# An antibody Fv against an actinomycete carrier domain

An arginine projecting from a helix is the landmark of this site on the target, a carrier domain-containing protein from Actinomycetes. The starting antibody Fv meets it with a salt bridge, a backbone hydrogen bond and an aromatic ring.

Target sequence: MSAPVASAAAVTVADRVRVALRLQFGALVDPVGADDLLSDALGDRYDSLAALECVCRIESTFGIEVDFVEHDIRHHFSTLRLIAEFVAERLEDLAVLGGATDS

Starting design: VH: EVQLQQSGTVLARPGTSVKMSCKASGYTSTGDFVHWVKQRPGQGLEWIGSIEPFNGITNYKQKFKGKAKLTAVTSASTAYMEVNSLTNEDSAVYYCTRTLFGGGEPYWGQGTLVTVSA VL: DIQMTQTTSSLSASLGDRVTIGCRASQDITNGVNWYQQKPDGAVRLLIYYASRLHSGVPSRFSGSGSGTHFSLTISNLEQEDIGTYFCHQYYSYPETFGSGTKLEIK

This is the structural model for those sequences.
């Protein structure tokens, strides 16, 4: 008799964003609050190049493409919450534009 | 209520390997971040590396690359560390730590004593 | 690699005293510092994380301060159970590193 394995809660977009940033910035990300400015929390490690690397990592993680002309990346990538919200909106857009295949 | 249980004391001969475990209970282990720390007798604490159990991605302090191997079995909430080619310098207590996802508060295991003697 | 320096290797103090243990990072690490107590039996527990946040269940007589390069752990109203070695730990960047420790003895 196995103990009931509670169905793992679906890994949220916010959870996956935090994991992606941990790959770039390490354990420092763990105590960072969702609304903390990443530039404050990460200091010199979150310069313009690091932010661009973060965008690329998020694109790869979620299979999205970020349009720097249409979006204010400095705003959208300023906190963990804003990144998660941005990603969620991009994923919704892809689902709408790509059309759903009934299965 | 978070508890980390590490495997028991190991007596080993030089040139062999040891694999130790760190099992978590008392929380959901999705996305936790596991670190390993070495302490030689009478010495300070030395970070070995980390593993993200969700995806298996590891980071090692340079001196431990090829020396230590970190793995994890997410369904068992267990992380492992294997230390190979043991020498007297590997005699130490090895701690694991885990951080609840999004919490920032590392919890420590009780340590595994490894003694390497000819 | 970031060096964490605890220049005081041991302290001797009396019950009821206030002590402050310092830790200096070799570069700006923001608030990426934790403080741990290691008891004589080897058990390690978290006291302070993210420079100043008190870990759940740790008495409020422990406090952390500092940011950037200079960090302090303060223990007010020392009690017998405070015996042990105190370590600072940076996790700002890999490889993570620890201070060499400050051993606290109660007279």
């Amino acid at each position: 008799m196995s103990a009931p394995v509670a169905s793992a809660a679906a890994v949220t977009v916010a959870d996956r964003v935090r994991v992606a940033l941990r790959l770039q910035f390490g354990a420092l990300v763990d105590p960072v609050g969702a609304d903390d400015l990443l530039s404050d929390a990460l200091g010199d490690r979150y310069d313009s190049l690091a932010a661009l690397e973060c965008v690329c990592r998020i694109e790869s993680t979620f299979g999205i493409e970020v349009d720097f002309v249409e979006h204010d990346i400095r705003h959208h990538f300023s906190t963990l919450r804003l990144i998660a919200e941005f990603v969620a909106e991009r994923l919704e857009d892809l689902a709408v534009l790509g059309g759903a295949t009934d299965s | 209520e978070v508890q980390l249980q590490q495997s028991g004391t190991v007596l080993a001969r030089p040139g062999t390997s040891v694999k130790m475990s760190c099992k978590a209970s008392g929380y959901t282990s999705t996305g936790d971040f596991v670190h390993w720390v070495k302490q030689r007798p009478g010495q300070g604490l030395e970070w070995i590396g980390s593993i993200e159990p969700f995806n298996g991605i590891t980071n090692y302090k340079q001196k431990f690359k090829g020396k230590a191997k970190l793995t994890a079995v997410t369904s068992a909430s267990t992380a492992y560390m294997e230390v190979n080619s043991l020498t007297n310098e590997d005699s130490a207590v090895y701690y694991c730590t885990r951080t609840l996802f999004g919490g920032g508060e590392p919890y420590w295991g009780q340590g595994t004593l490894v003694t390497v003697s000819a | 690699d970031i060096q964490m320096t605890q220049t005081t290797s041991s302290l001797s103090a009396s019950l009821g005293d206030r002590v402050t243990i310092g830790c200096r990072a070799s570069q700006d690490i923001t608030n990426g510092v934790n403080w741990y107590q290691q008891k004589p039996d080897g058990a390690v527990r978290l006291l302070i994380y993210y420079a100043s946040r008190l870990h759940s269940g740790v008495p409020s007589r422990f406090s952390g301060s500092g940011s950037g390069t200079h960090f302090s752990l303060t223990i007010s109203n020392l009690e017998q159970e405070d015996i042990g070695t105190y370590f600072c730990h940076q996790y700002y960047s890999y490889p993570e590193t620890f201070g060499s420790g400050t051993k606290l003895e109660i007279k």

Every structure and outcome here is computed, and none comes from a measurement. Binder residues are labelled VH or VL, unlabelled residues belong to the target, and numbering is sequential along each chain.

The landmark, Arg22, is held by VH Glu52, VH Gly31 and VH Phe33, while VL tyrosines cover Ala27, Leu28 and Pro31. Each candidate is built on, and compared with, the best design so far, called the working design.

## VH G103Y

VH Gly103, in CDR-H3, only grazes Asp30. With G103Y, the binder is predicted to grip the target far worse. No reliable pose emerges, so the cause is uncertain, but the loop may lack room for a ring or need glycine's flexibility. The glycine stays.

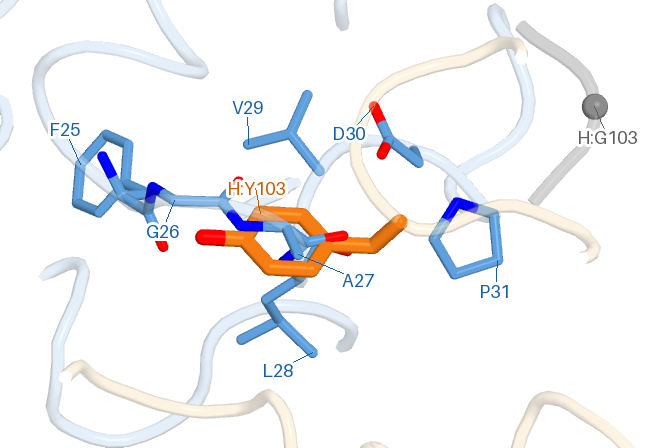
VH G103Y laid onto the earlier pose near target residues Phe25 to Pro31, with the old side chain gray, the new one orange and the target's residues blue. In every panel, a dashed line is a polar contact in that particular model; only those that persist from model to model count as bonds in the text.

## VH F101A

VH Phe101, also in CDR-H3, lies against Asp15, Arg18 and Val19. Swapped into the working design, F101A boosts predicted binding and is carried forward. The alanine merely brushes Arg22, so new contacts do not explain the gain. Perhaps a bulky ring is awkward beside this partly charged stretch of helix.

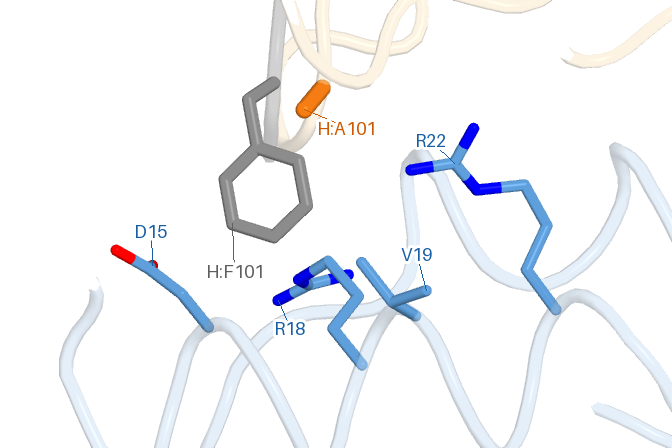
VH F101A with target residues Asp15, Arg18, Val19 and Arg22.

## VL T30Y

VL Thr30, in CDR-L1, rests on Ala41 and hydrogen-bonds to its backbone. If the binder undergoes T30Y, the complex is expected to form less readily, so threonine is retained. The tyrosine reaches Gly43 and Asp44, hydrogen-bonding to the latter, while VL Tyr50 takes over the bond to Ala41. Across the interface, VH Glu52 trades its Arg22 salt bridge for contact with Val19, and VH Phe33 leaves Ala27. The longer side chain may shift the whole fit.

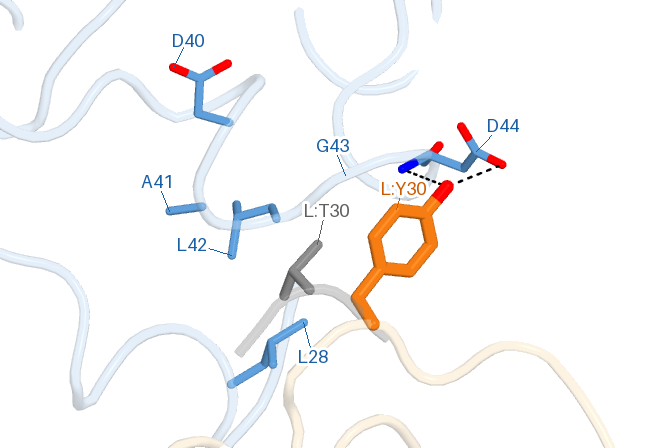
VL T30Y with target residues Leu28 and Asp40 to Asp44.

## VH F33A

VH Phe33, in CDR-H1, leans on Arg22 and Ala27. For this binder, F33A is modelled as roughly binding-neutral and is not adopted. Alanine still touches Arg22, and CDR-H2 gains packing on Val19 and Leu23. However, VL Thr30 releases Ala41, and VL Tyr92 loses its bond to the Arg45 backbone. These gains and losses plausibly cancel.

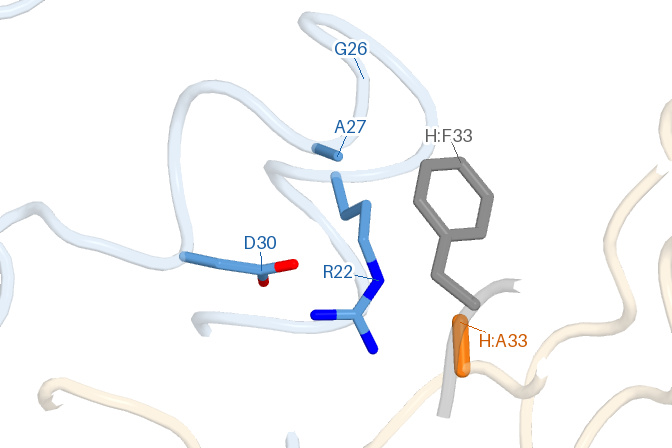
VH F33A with target residues Arg22, Gly26, Ala27 and Asp30.

## VL T30S

This substitution removes a methyl group from VL Thr30, the partner of Ala41, but preserves the hydroxyl. The T30S variant shows far poorer computed binding and is set aside. Serine only skims Asp40 and Ala41. VL Tyr49 gains contact with Pro31 and VL Tyr50 bonds to Ala41, but the Arg22 salt bridge again disappears. Since larger and smaller replacements both lose it, threonine's branched shape may help align the two variable domains on the target.

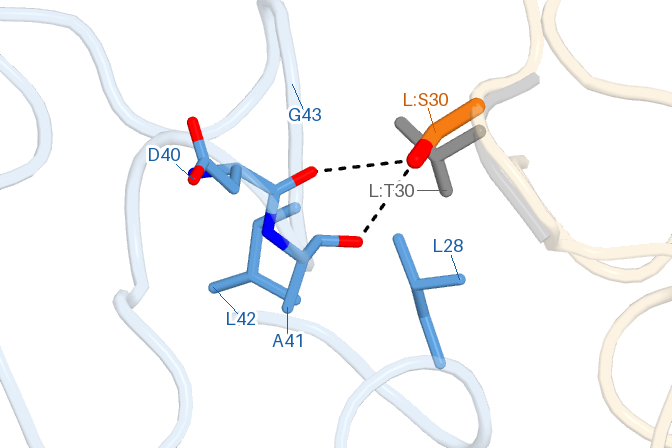
VL T30S with target residues Leu28 and Asp40 to Gly43.

## VL Y91R

VL Tyr91, in CDR-L3, covers Ala27, Leu28 and Pro31. With Y91R, the predicted grip is far weaker, and the working design stands. The candidate cannot be placed with confidence. A charged group is probably ill suited to this nonpolar patch.

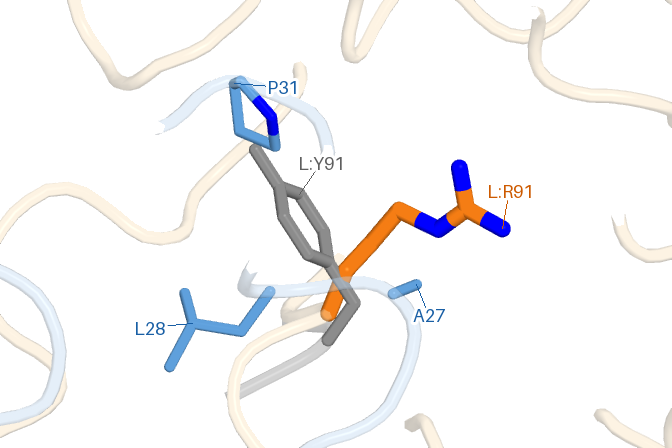
VL Y91R laid onto the earlier pose, with target residues Ala27, Leu28 and Pro31.

## VH G104P

VH Gly104, in CDR-H3, lightly touches Asp30 and Pro31. Introduced into the working design, G104P severely impairs modelled binding and is dropped. No dependable pose results. Proline restricts the backbone and may forbid a loop shape that glycine allows.

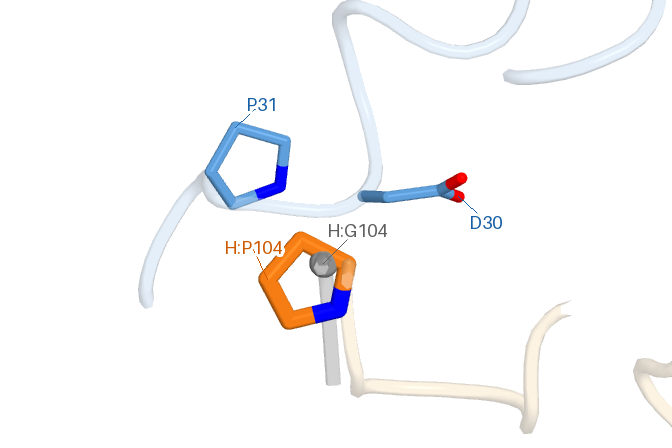
VH G104P with target residues Asp30 and Pro31.

## VL Y91F

Here VL Tyr91 loses its hydroxyl but keeps the ring that covers Ala27, Leu28 and Pro31. After Y91F, the complex is expected to form far less readily, so tyrosine remains. Phenylalanine touches the same residues, and the loss of contact between VH Phe33 and Ala27 hardly explains so large an effect. Together with Y91R, this suggests that both ring and hydroxyl matter.

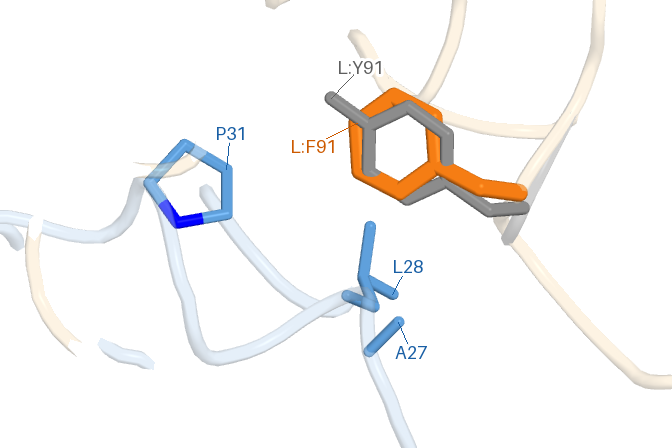
VL Y91F with target residues Ala27, Leu28 and Pro31.

## VH G104D

An acid now replaces VH Gly104 at the fringe of Asp30 and Pro31. For this binder, G104D is predicted to hinder binding and is not kept. The aspartate finds no lasting partner, the Arg22 salt bridge breaks, and VH Phe33 leaves Ala27. Repulsion from Asp30 may contribute, although the proline result suggests a broader need for a small, flexible residue.

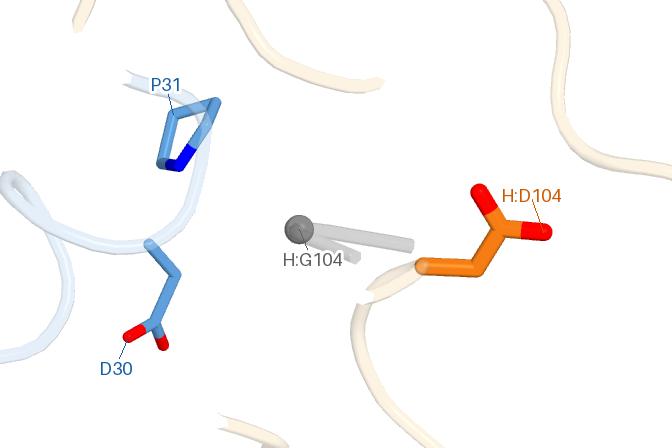
VH G104D with target residues Asp30 and Pro31.

## VH T99Y

VH Thr99, at the start of CDR-H3, makes glancing contact with Asp30. The T99Y variant shows poorer predicted binding and is discarded. Tyrosine settles on Ala27 as VH Phe33 loses that contact, so the new ring may simply compete with an existing one.

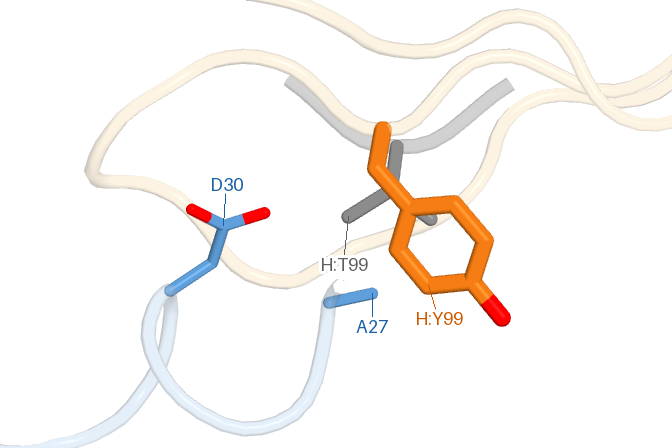
VH T99Y with target residues Ala27 and Asp30.

## VL G32W

VL Gly32, in CDR-L1, sits just within reach of Leu28. With G32W, the binder is computed to hold the target far less well, and glycine is retained. There is no trustworthy pose to inspect, but the large indole probably crowds the surface around Leu28.

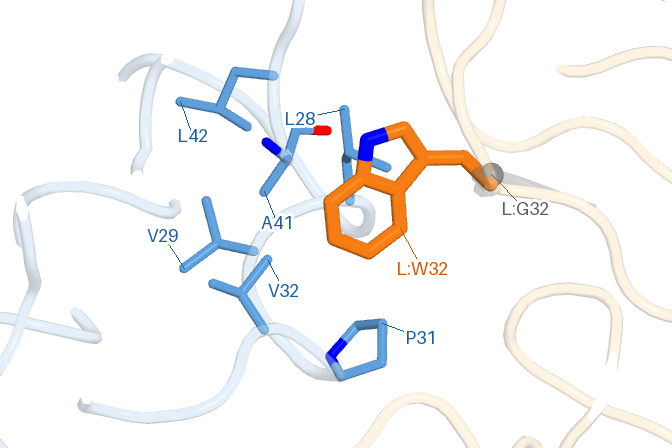
VL G32W laid onto the earlier pose, with target residues including Leu28, Pro31, Ala41 and Leu42.

## VH G31I

VH Gly31, in CDR-H1, hydrogen-bonds to Arg22 through its own backbone. Swapped into the working design, G31I strengthens predicted binding and is carried forward. Isoleucine preserves that bond and adds packing against Val11, Asp15 and Val19. The likely benefit is that its branched hydrocarbon covers the valines without disturbing the arginine.

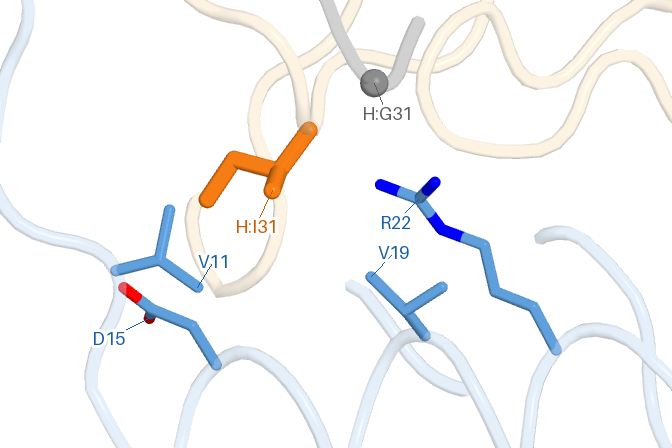
VH G31I with target residues Val11, Asp15, Val19 and Arg22.

## VH L100E

VH Leu100, in CDR-H3, grazes Arg22 and Asp30. If the binder undergoes L100E, the complex is expected to form less readily, so leucine stays. Glutamate makes no persistent target contact. VH His35 gains a hydrogen bond to Arg22, and VH Phe33 exchanges Ala27 for Asp30. An unpaired charge near Asp30 may cost more than these adjustments return.

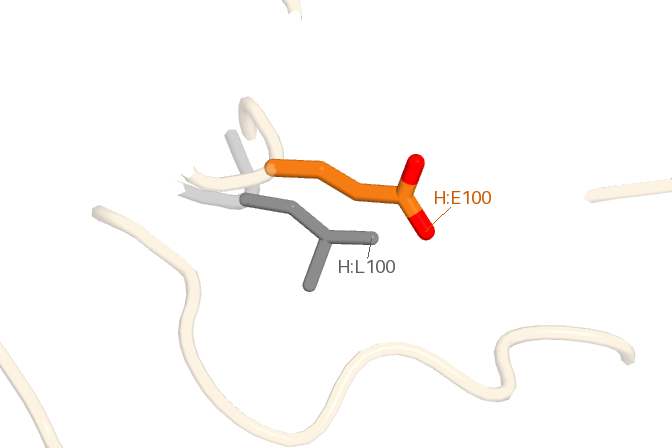
VH L100E, with no target residue near enough to be drawn.

## VH F33A alongside VH Ile31

In the present working design, VH Phe33 contacts Arg22, Gly26 and Ala27. For this binder too, F33A is about neutral in predicted binding, and phenylalanine is kept. Alanine retains only Arg22, while VL Thr30 loses its packing on Ala41. Neutrality in both settings suggests that the ring adds less than its contacts imply.

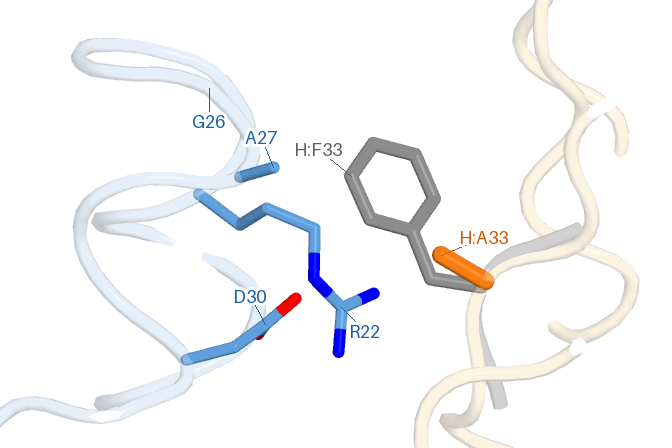
VH F33A in the VH Ile31 design, with target residues Arg22, Gly26, Ala27 and Asp30.

## VL Y50L

VL Tyr50, in CDR-L2, lies against Pro31. The Y50L variant shows far poorer modelled binding and is not adopted. Its placement on the target is unresolved. Aromatic faces pair well with proline rings, and leucine probably cannot reproduce that fit.

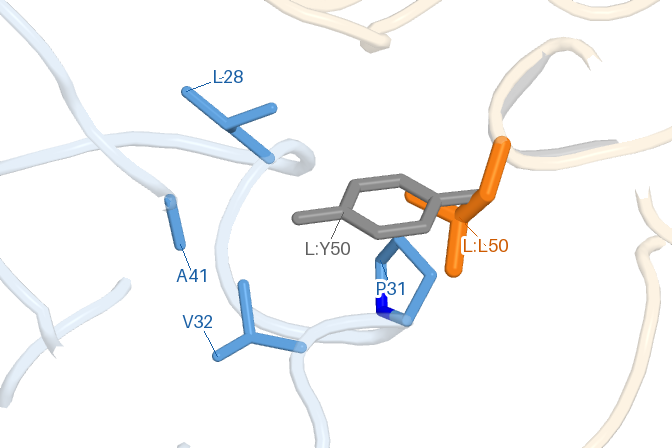
VL Y50L laid onto the earlier pose, with target residues Leu28, Pro31, Val32 and Ala41.

## What the target asks of a binder

The best design overall is VH G31I/F101A, with VL unchanged. It is predicted to bind far better than the start, although confidence in its modelled interface is only moderate.

Final design: VH: EVQLQQSGTVLARPGTSVKMSCKASGYTSTIDFVHWVKQRPGQGLEWIGSIEPFNGITNYKQKFKGKAKLTAVTSASTAYMEVNSLTNEDSAVYYCTRTLAGGGEPYWGQGTLVTVSA VL: DIQMTQTTSSLSASLGDRVTIGCRASQDITNGVNWYQQKPDGAVRLLIYYASRLHSGVPSRFSGSGSGTHFSLTISNLEQEDIGTYFCHQYYSYPETFGSGTKLEIK

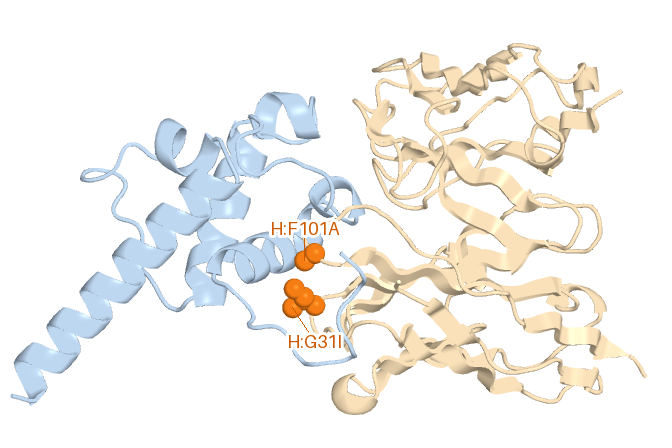
The final complex, with the target pale blue, the binder pale orange and the VH G31I/F101A side chains as orange spheres.

Around Arg22, the predictions favor a salt bridge from VH Glu52 and a branched hydrophobic residue at VH 31 that keeps its backbone hydrogen bond while reaching Val11 and Val19. They prefer alanine to phenylalanine at VH 101 and accept either at VH 33.

Over Ala27, Leu28 and Pro31, they favor tyrosine at VL 91 and VL 50, with threonine at VL 30 securing Ala41. VL Arg53 and VL Tyr92 add hydrogen bonds to the target's backbone, though neither is tested by substitution.

The predictions argue against replacing the glycines at VH 103, VH 104 and VL 32, placing a large ring at VH 99, or bringing acids into CDR-H3 near Asp30. Even conservative changes are disfavored at VL 30 and VL 91, where losing a methyl or a hydroxyl, respectively, carries a large predicted cost.